# Reshaping a nanobody against a YjgF-like protein

The target is a YjgF-like protein: MSEIKKVSTANACPPAGPYSQAIIAGPSIFVSGQIPADTKGNLIEGSIADKTKMCCENIKGILTEAGVGLDRVVKVNVFLDDMAHFAEMNGVFEQYFSHKPARSCVAVKQLPKGVPVEIECIAYNGTSAKL

The starting binder is a 122-residue nanobody: QVQLVESGGGLVQAGGSLRLSCAASGSISSFSSVGWYRQAPGKQRELVAVIFSSGSTFYADSVEGRSTISSDNAKNTVYLQLSSLKPEDTAVYYCNAYSLLDPLLQEFEEYWGQGTQVTVSS

The site is mostly helical. Target residues Met83, Phe86, Ala87, Gly91 and Val92 offer nonpolar surface, interspersed with the charged or polar Lys53, Glu88, Asn90, Glu94 and Gln95. The nanobody meets them with its CDR2 and CDR3 loops and some framework residues.

Numbering runs sequentially along each chain rather than following an antibody scheme, and every swap is in the binder. All structures and binding effects here are computed, not measured.

## Ser54→His

This variant's predicted grip on the target is far looser than the starting design's. In CDR2, Ser54 hydrogen-bonds to target Glu88, but with histidine there the nanobody cannot be placed reliably. The bulkier ring may not fit where a small hydroxyl reaches the carboxylate. Serine stays.

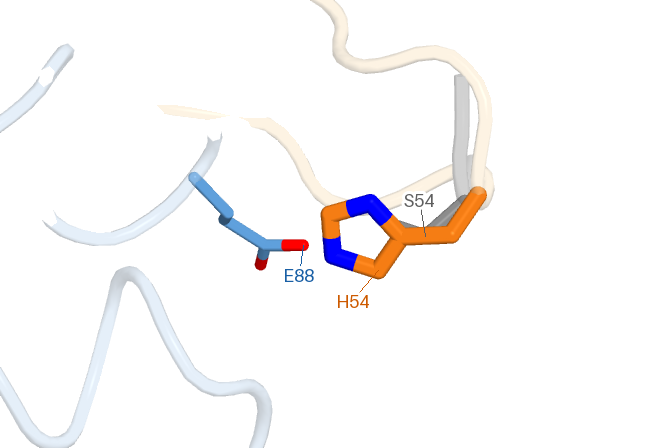
Ser54→His near target Glu88, overlaid on the earlier pose, with the old side chain gray, the new one orange and the target blue. Here and below, any dashes link polar atoms that lie close in one sampled model; the text follows the consensus of the predictions, so the two can differ.

## Gln106→Gly

Should this swap be adopted, the target is expected to be held much more weakly. Gln106 in CDR3 rests against target Phe86, and the glycine variant yields no dependable binding arrangement. Glycine removes the side chain and frees the backbone, either of which could unsettle the loop. The start remains the running best.

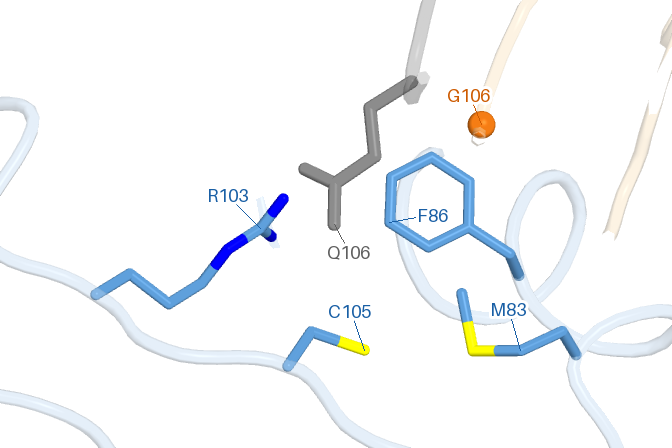
Gln106→Gly with target Met83, Phe86, Arg103 and Cys105.

## Phe52→Ala

After this swap, computed affinity is far lower. The ring of Phe52 in CDR2 lies against target Glu88 and Gly91, and without it the modelled complex is uncertain. A glycine leaves a shallow patch on a helix that a flat ring can cover, and alanine is probably too short for the job. The swap is dropped.

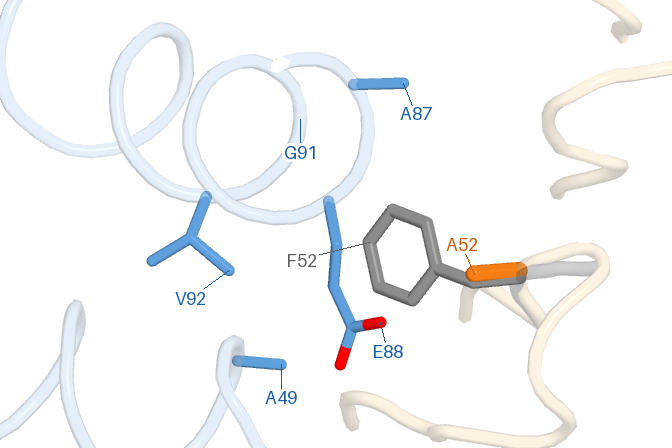
Phe52→Ala on the earlier pose, near target Glu88, Gly91 and Val92.

## Phe52→Ala and Phe58→Met

The double variant's modelled grip is much looser than the start's. Besides losing Phe52, it gives up a second CDR2 ring, which sits against target Lys53, Val92 and Gln95. No trustworthy pose emerges, and both rings stay. Since Ala52 is already damaging alone, this says little about methionine except that it offers no rescue.

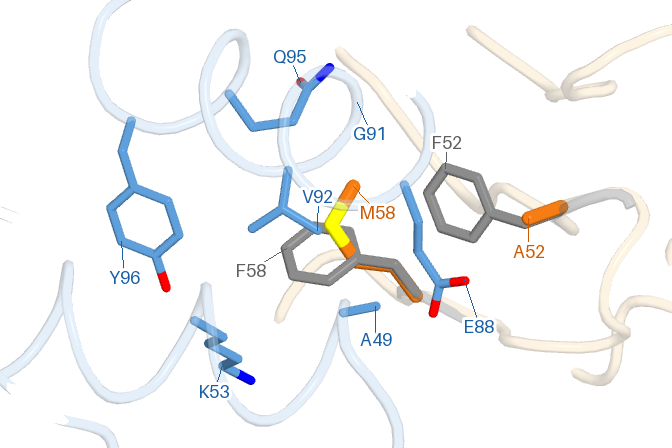
Phe52→Ala and Phe58→Met on the earlier pose, near target Lys53, Glu88, Val92 and Gln95.

## Ser56→Gly

With this swap adopted, the target is predicted to be held more tightly. Ser56 in CDR2 hydrogen-bonds to target Glu88, whereas glycine only brushes that residue and target Ser47. Elsewhere, binder Phe52 gains contact with target Val92, while binder Asp61 loses its salt bridge to target Lys53.

Giving up polar bonds would not usually help, so glycine may be letting the loop settle into a better fit. This variant becomes the running best.

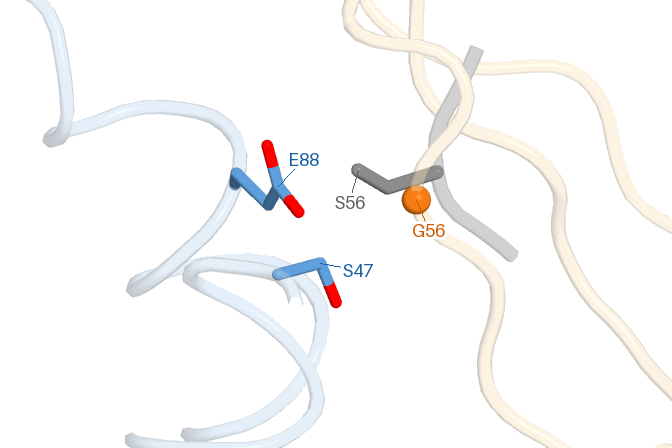
Ser56→Gly with target Ser47 and Glu88.

## Thr57→Gly

Following this swap, predicted affinity falls sharply. Thr57 in CDR2 merely grazes target Ser47, Ala49 and Asp50, yet the variant has no reliable placement. Those light contacts do not explain the loss; perhaps a second consecutive glycine makes the loop too floppy. Threonine stays.

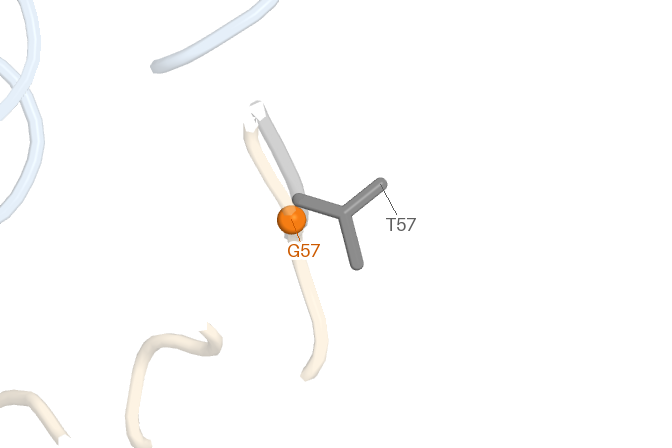
A close-up of Thr57→Gly in the binder.

## Phe108→Met

This variant's computed grip is far tighter than the running best's. At this CDR3 position, both side chains lean on target Phe86 and Ala87. The new feature is nearby, where binder Gln106 gains a hydrogen bond to the backbone of target Cys105. Flexible methionine may keep the nonpolar contact while letting the loop seat better than a rigid ring allows. Met108 joins Gly56 in the running best.

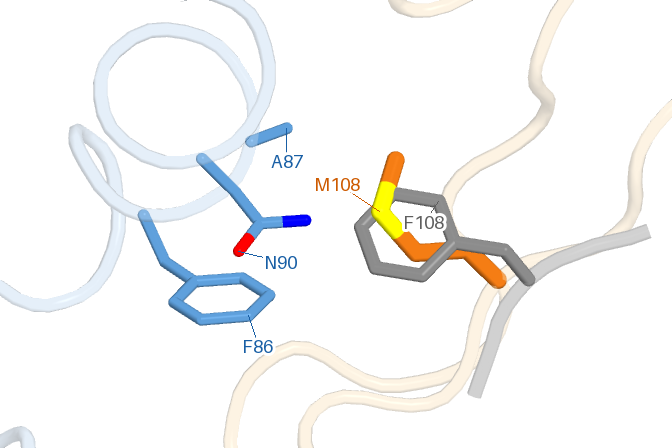
Phe108→Met with target Phe86, Ala87 and Asn90.

## Tyr98→Lys and Leu100→Tyr

After these two CDR3 swaps, modelled affinity is higher. Tyr98 hardly reaches target Glu94, while lysine forms a salt bridge with it. Leu100, by now resting on target Ala87, gives way to a tyrosine that covers target Phe86 and Ala87 and hydrogen-bonds to target Asn90.

There are costs: binder Tyr37 and Gln106 lose their hydrogen bonds to target Gln95 and Cys105, respectively, and binder Met108 comes off target Phe86. Both new side chains look well matched to their partners, but neither can be credited alone. Both are carried forward.

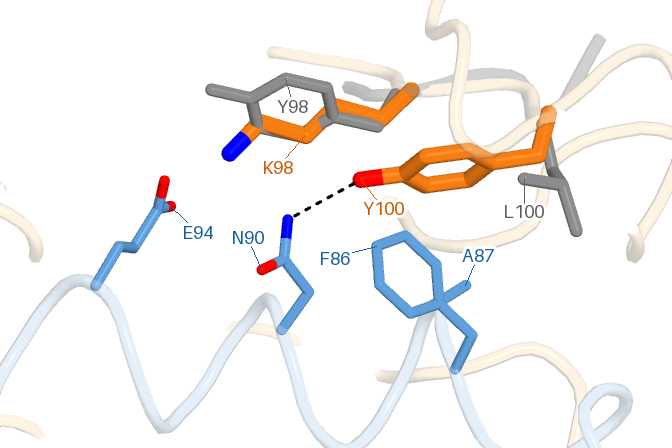
Tyr98→Lys and Leu100→Tyr with target Phe86, Ala87, Asn90 and Glu94.

## Ser54→Asn and Gly56→Lys

The pair's predicted grip is far looser than before. It replaces the serine bonded to target Glu88 and the glycine beside target Ser47, leaving no convincing complex. Lysine near a glutamate sounds attractive, but this CDR2 turn may lack room for larger residues. Either swap could be responsible, and neither is kept.

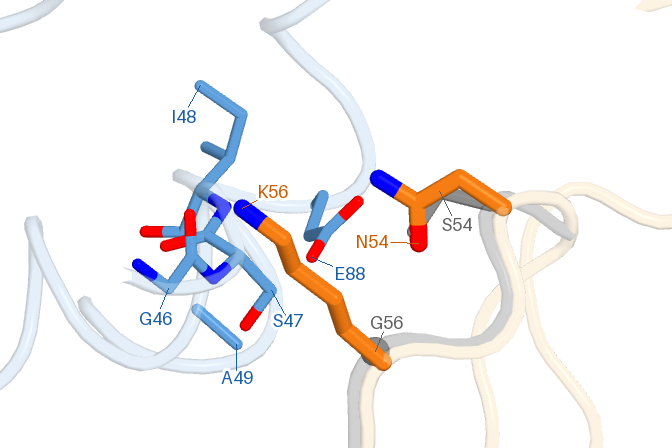
Ser54→Asn and Gly56→Lys on the earlier pose, near target Ser47, Ala49 and Glu88.

## Lys98→Arg and Tyr100→Val

Should these swaps be adopted, the target is expected to be held about as tightly. Arginine preserves the salt bridge to target Glu94. Valine loses tyrosine's contacts with target Phe86 and Asn90 and only skims target Ala87, which binder Met108 now presses against.

The retained charge may matter more than the ring, or the changes may offset each other. The running best keeps Lys98 and Tyr100.

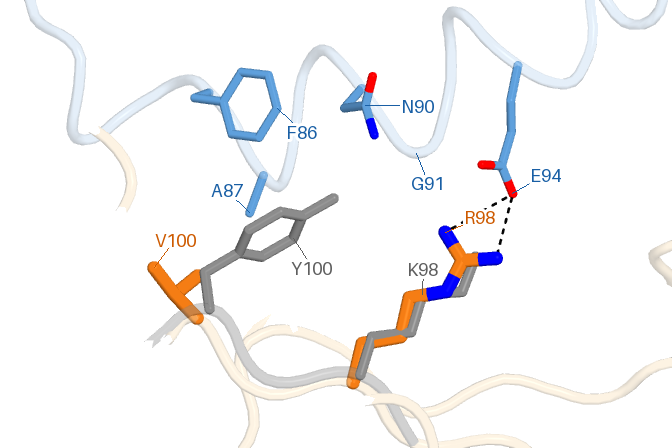
Lys98→Arg and Tyr100→Val with target Phe86, Ala87, Asn90 and Glu94.

## Lys98→Pro and Tyr100→Asp

After this pair, computed affinity is much lower. The side chains that engage target Glu94, Phe86, Ala87 and Asn90 are gone, and the binding mode becomes unclear. Proline removes the positive charge and may distort the backbone, while aspartate brings negative charge to a partly nonpolar patch. Their effects cannot be separated, and both are discarded.

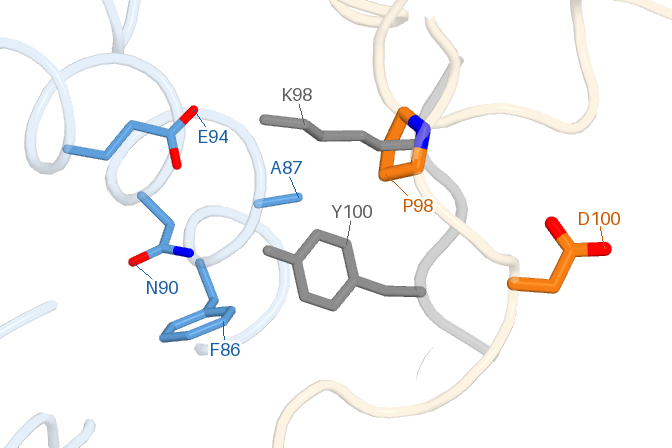
Lys98→Pro and Tyr100→Asp on the earlier pose, near target Phe86, Asn90 and Glu94.

## Phe58→Asp

This variant's modelled hold is far weaker. In the running best, Phe58 nestles against target Lys53, Val92, Gln95 and Tyr96; with aspartate, no credible pose is found. Although an acid could in principle pair with the lysine, this patch appears to need broad nonpolar coverage. Phenylalanine stays.

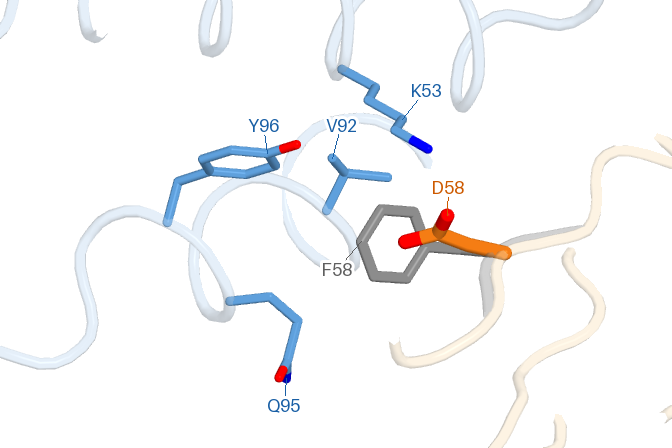
Phe58→Asp on the earlier pose, near target Lys53, Val92, Gln95 and Tyr96.

## Leu104→Ala

With this swap in place, the target is predicted to be held about equally well. Leu104 in CDR3 touches target Met83, whereas alanine makes no lasting contact, and binder Gln106 also leaves that methionine. This part of the interface seems to contribute little. The running best is unchanged.

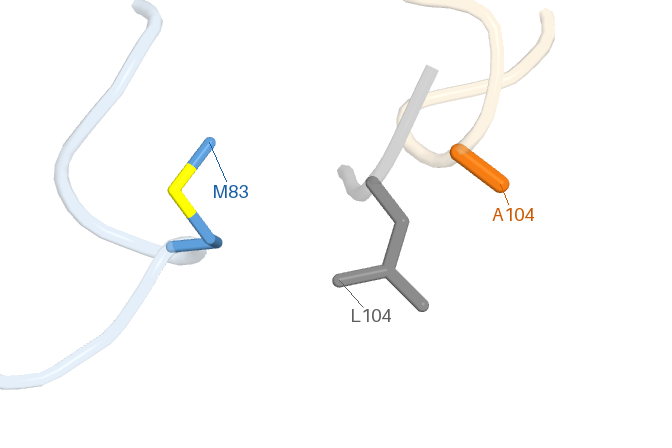
Leu104→Ala with target Met83.

## Phe52→Leu and Ser54→Ala

After these CDR2 swaps, predicted affinity drops steeply. Phe52 now spans target Ala49, Glu88, Gly91 and Val92, and binder Ser54 still bonds to that glutamate; the variant cannot be positioned with confidence. Leucine lacks the flat face and alanine lacks the hydroxyl, so either loss could matter. Neither swap is kept.

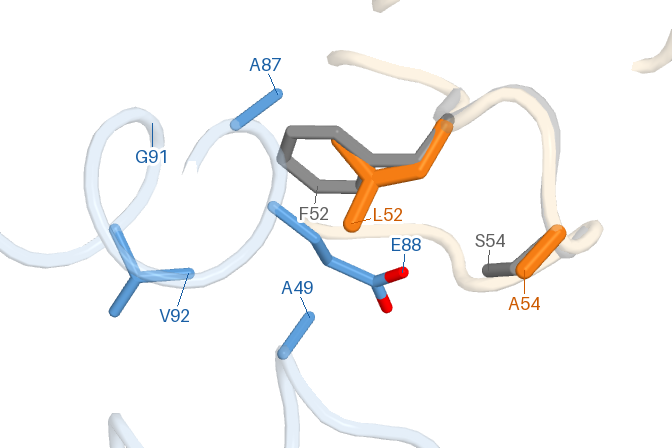
Phe52→Leu and Ser54→Ala on the earlier pose, near target Ala49, Glu88, Gly91 and Val92.

## Pro103→Ala

This variant's computed grip is essentially no tighter or looser. Pro103 in CDR3 lightly touches target Met83 and Ala84. Alanine keeps only the faint Met83 contact, and binder Gln106 slips off that residue. Proline's rigidity seems dispensable here, but the swap brings no gain and is not carried forward.

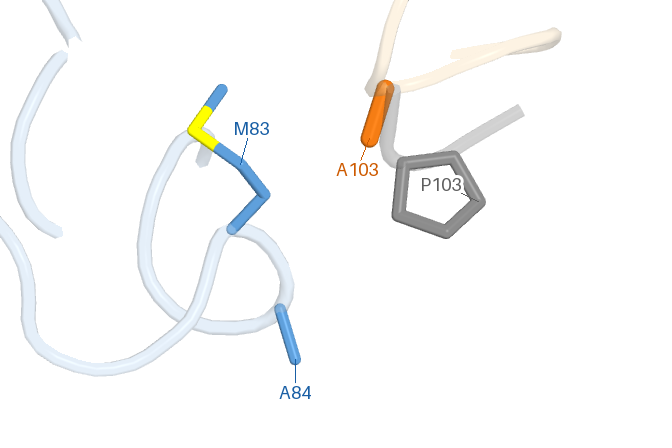
Pro103→Ala with target Met83 and Ala84.

## The resulting design

The overall best combines Ser56→Gly, Tyr98→Lys, Leu100→Tyr and Phe108→Met. It is predicted to bind far better than the start, with a confidently modelled interface.

Its sequence is: QVQLVESGGGLVQAGGSLRLSCAASGSISSFSSVGWYRQAPGKQRELVAVIFSSGGTFYADSVEGRSTISSDNAKNTVYLQLSSLKPEDTAVYYCNAKSYLDPLLQEMEEYWGQGTQVTVSS

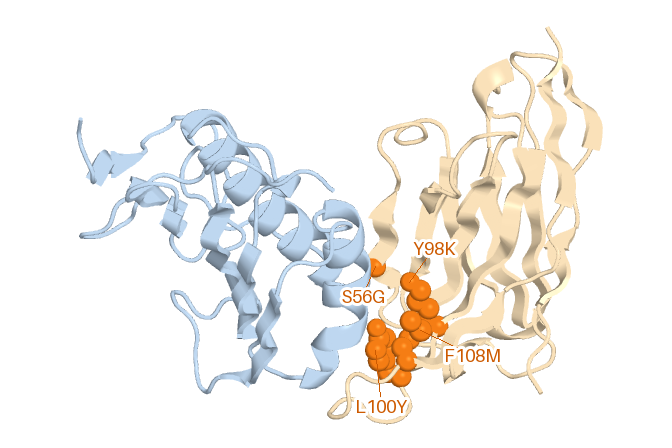
The whole complex, with the target pale blue, the binder pale orange and the side chains that differ from the start as orange spheres.

## What this target wants

In the binder's CDR2, the predictions favor aromatic rings at 52 and 58, covering the target surface around Gly91, Val92 and Gln95. They also favor a small hydrogen-bonding serine at 54 facing target Glu88, glycine at 56 and threonine at 57. Framework Leu47 and Glu64 add contacts with target Gln95 and Lys53, respectively, though their importance is untested.

In CDR3, they favor methionine over phenylalanine at 108, possibly for loop fit, and glutamine at 106 against target Phe86. Lysine or arginine at 98 pairs with target Glu94, alongside tyrosine or valine at 100, although these two positions are only tested together. Positions 103 and 104 each tolerate alanine.

The predictions argue against trading the CDR2 rings for small or charged residues, crowding position 54, putting glycine at 57 or 106, and combining proline at 98 with aspartate at 100.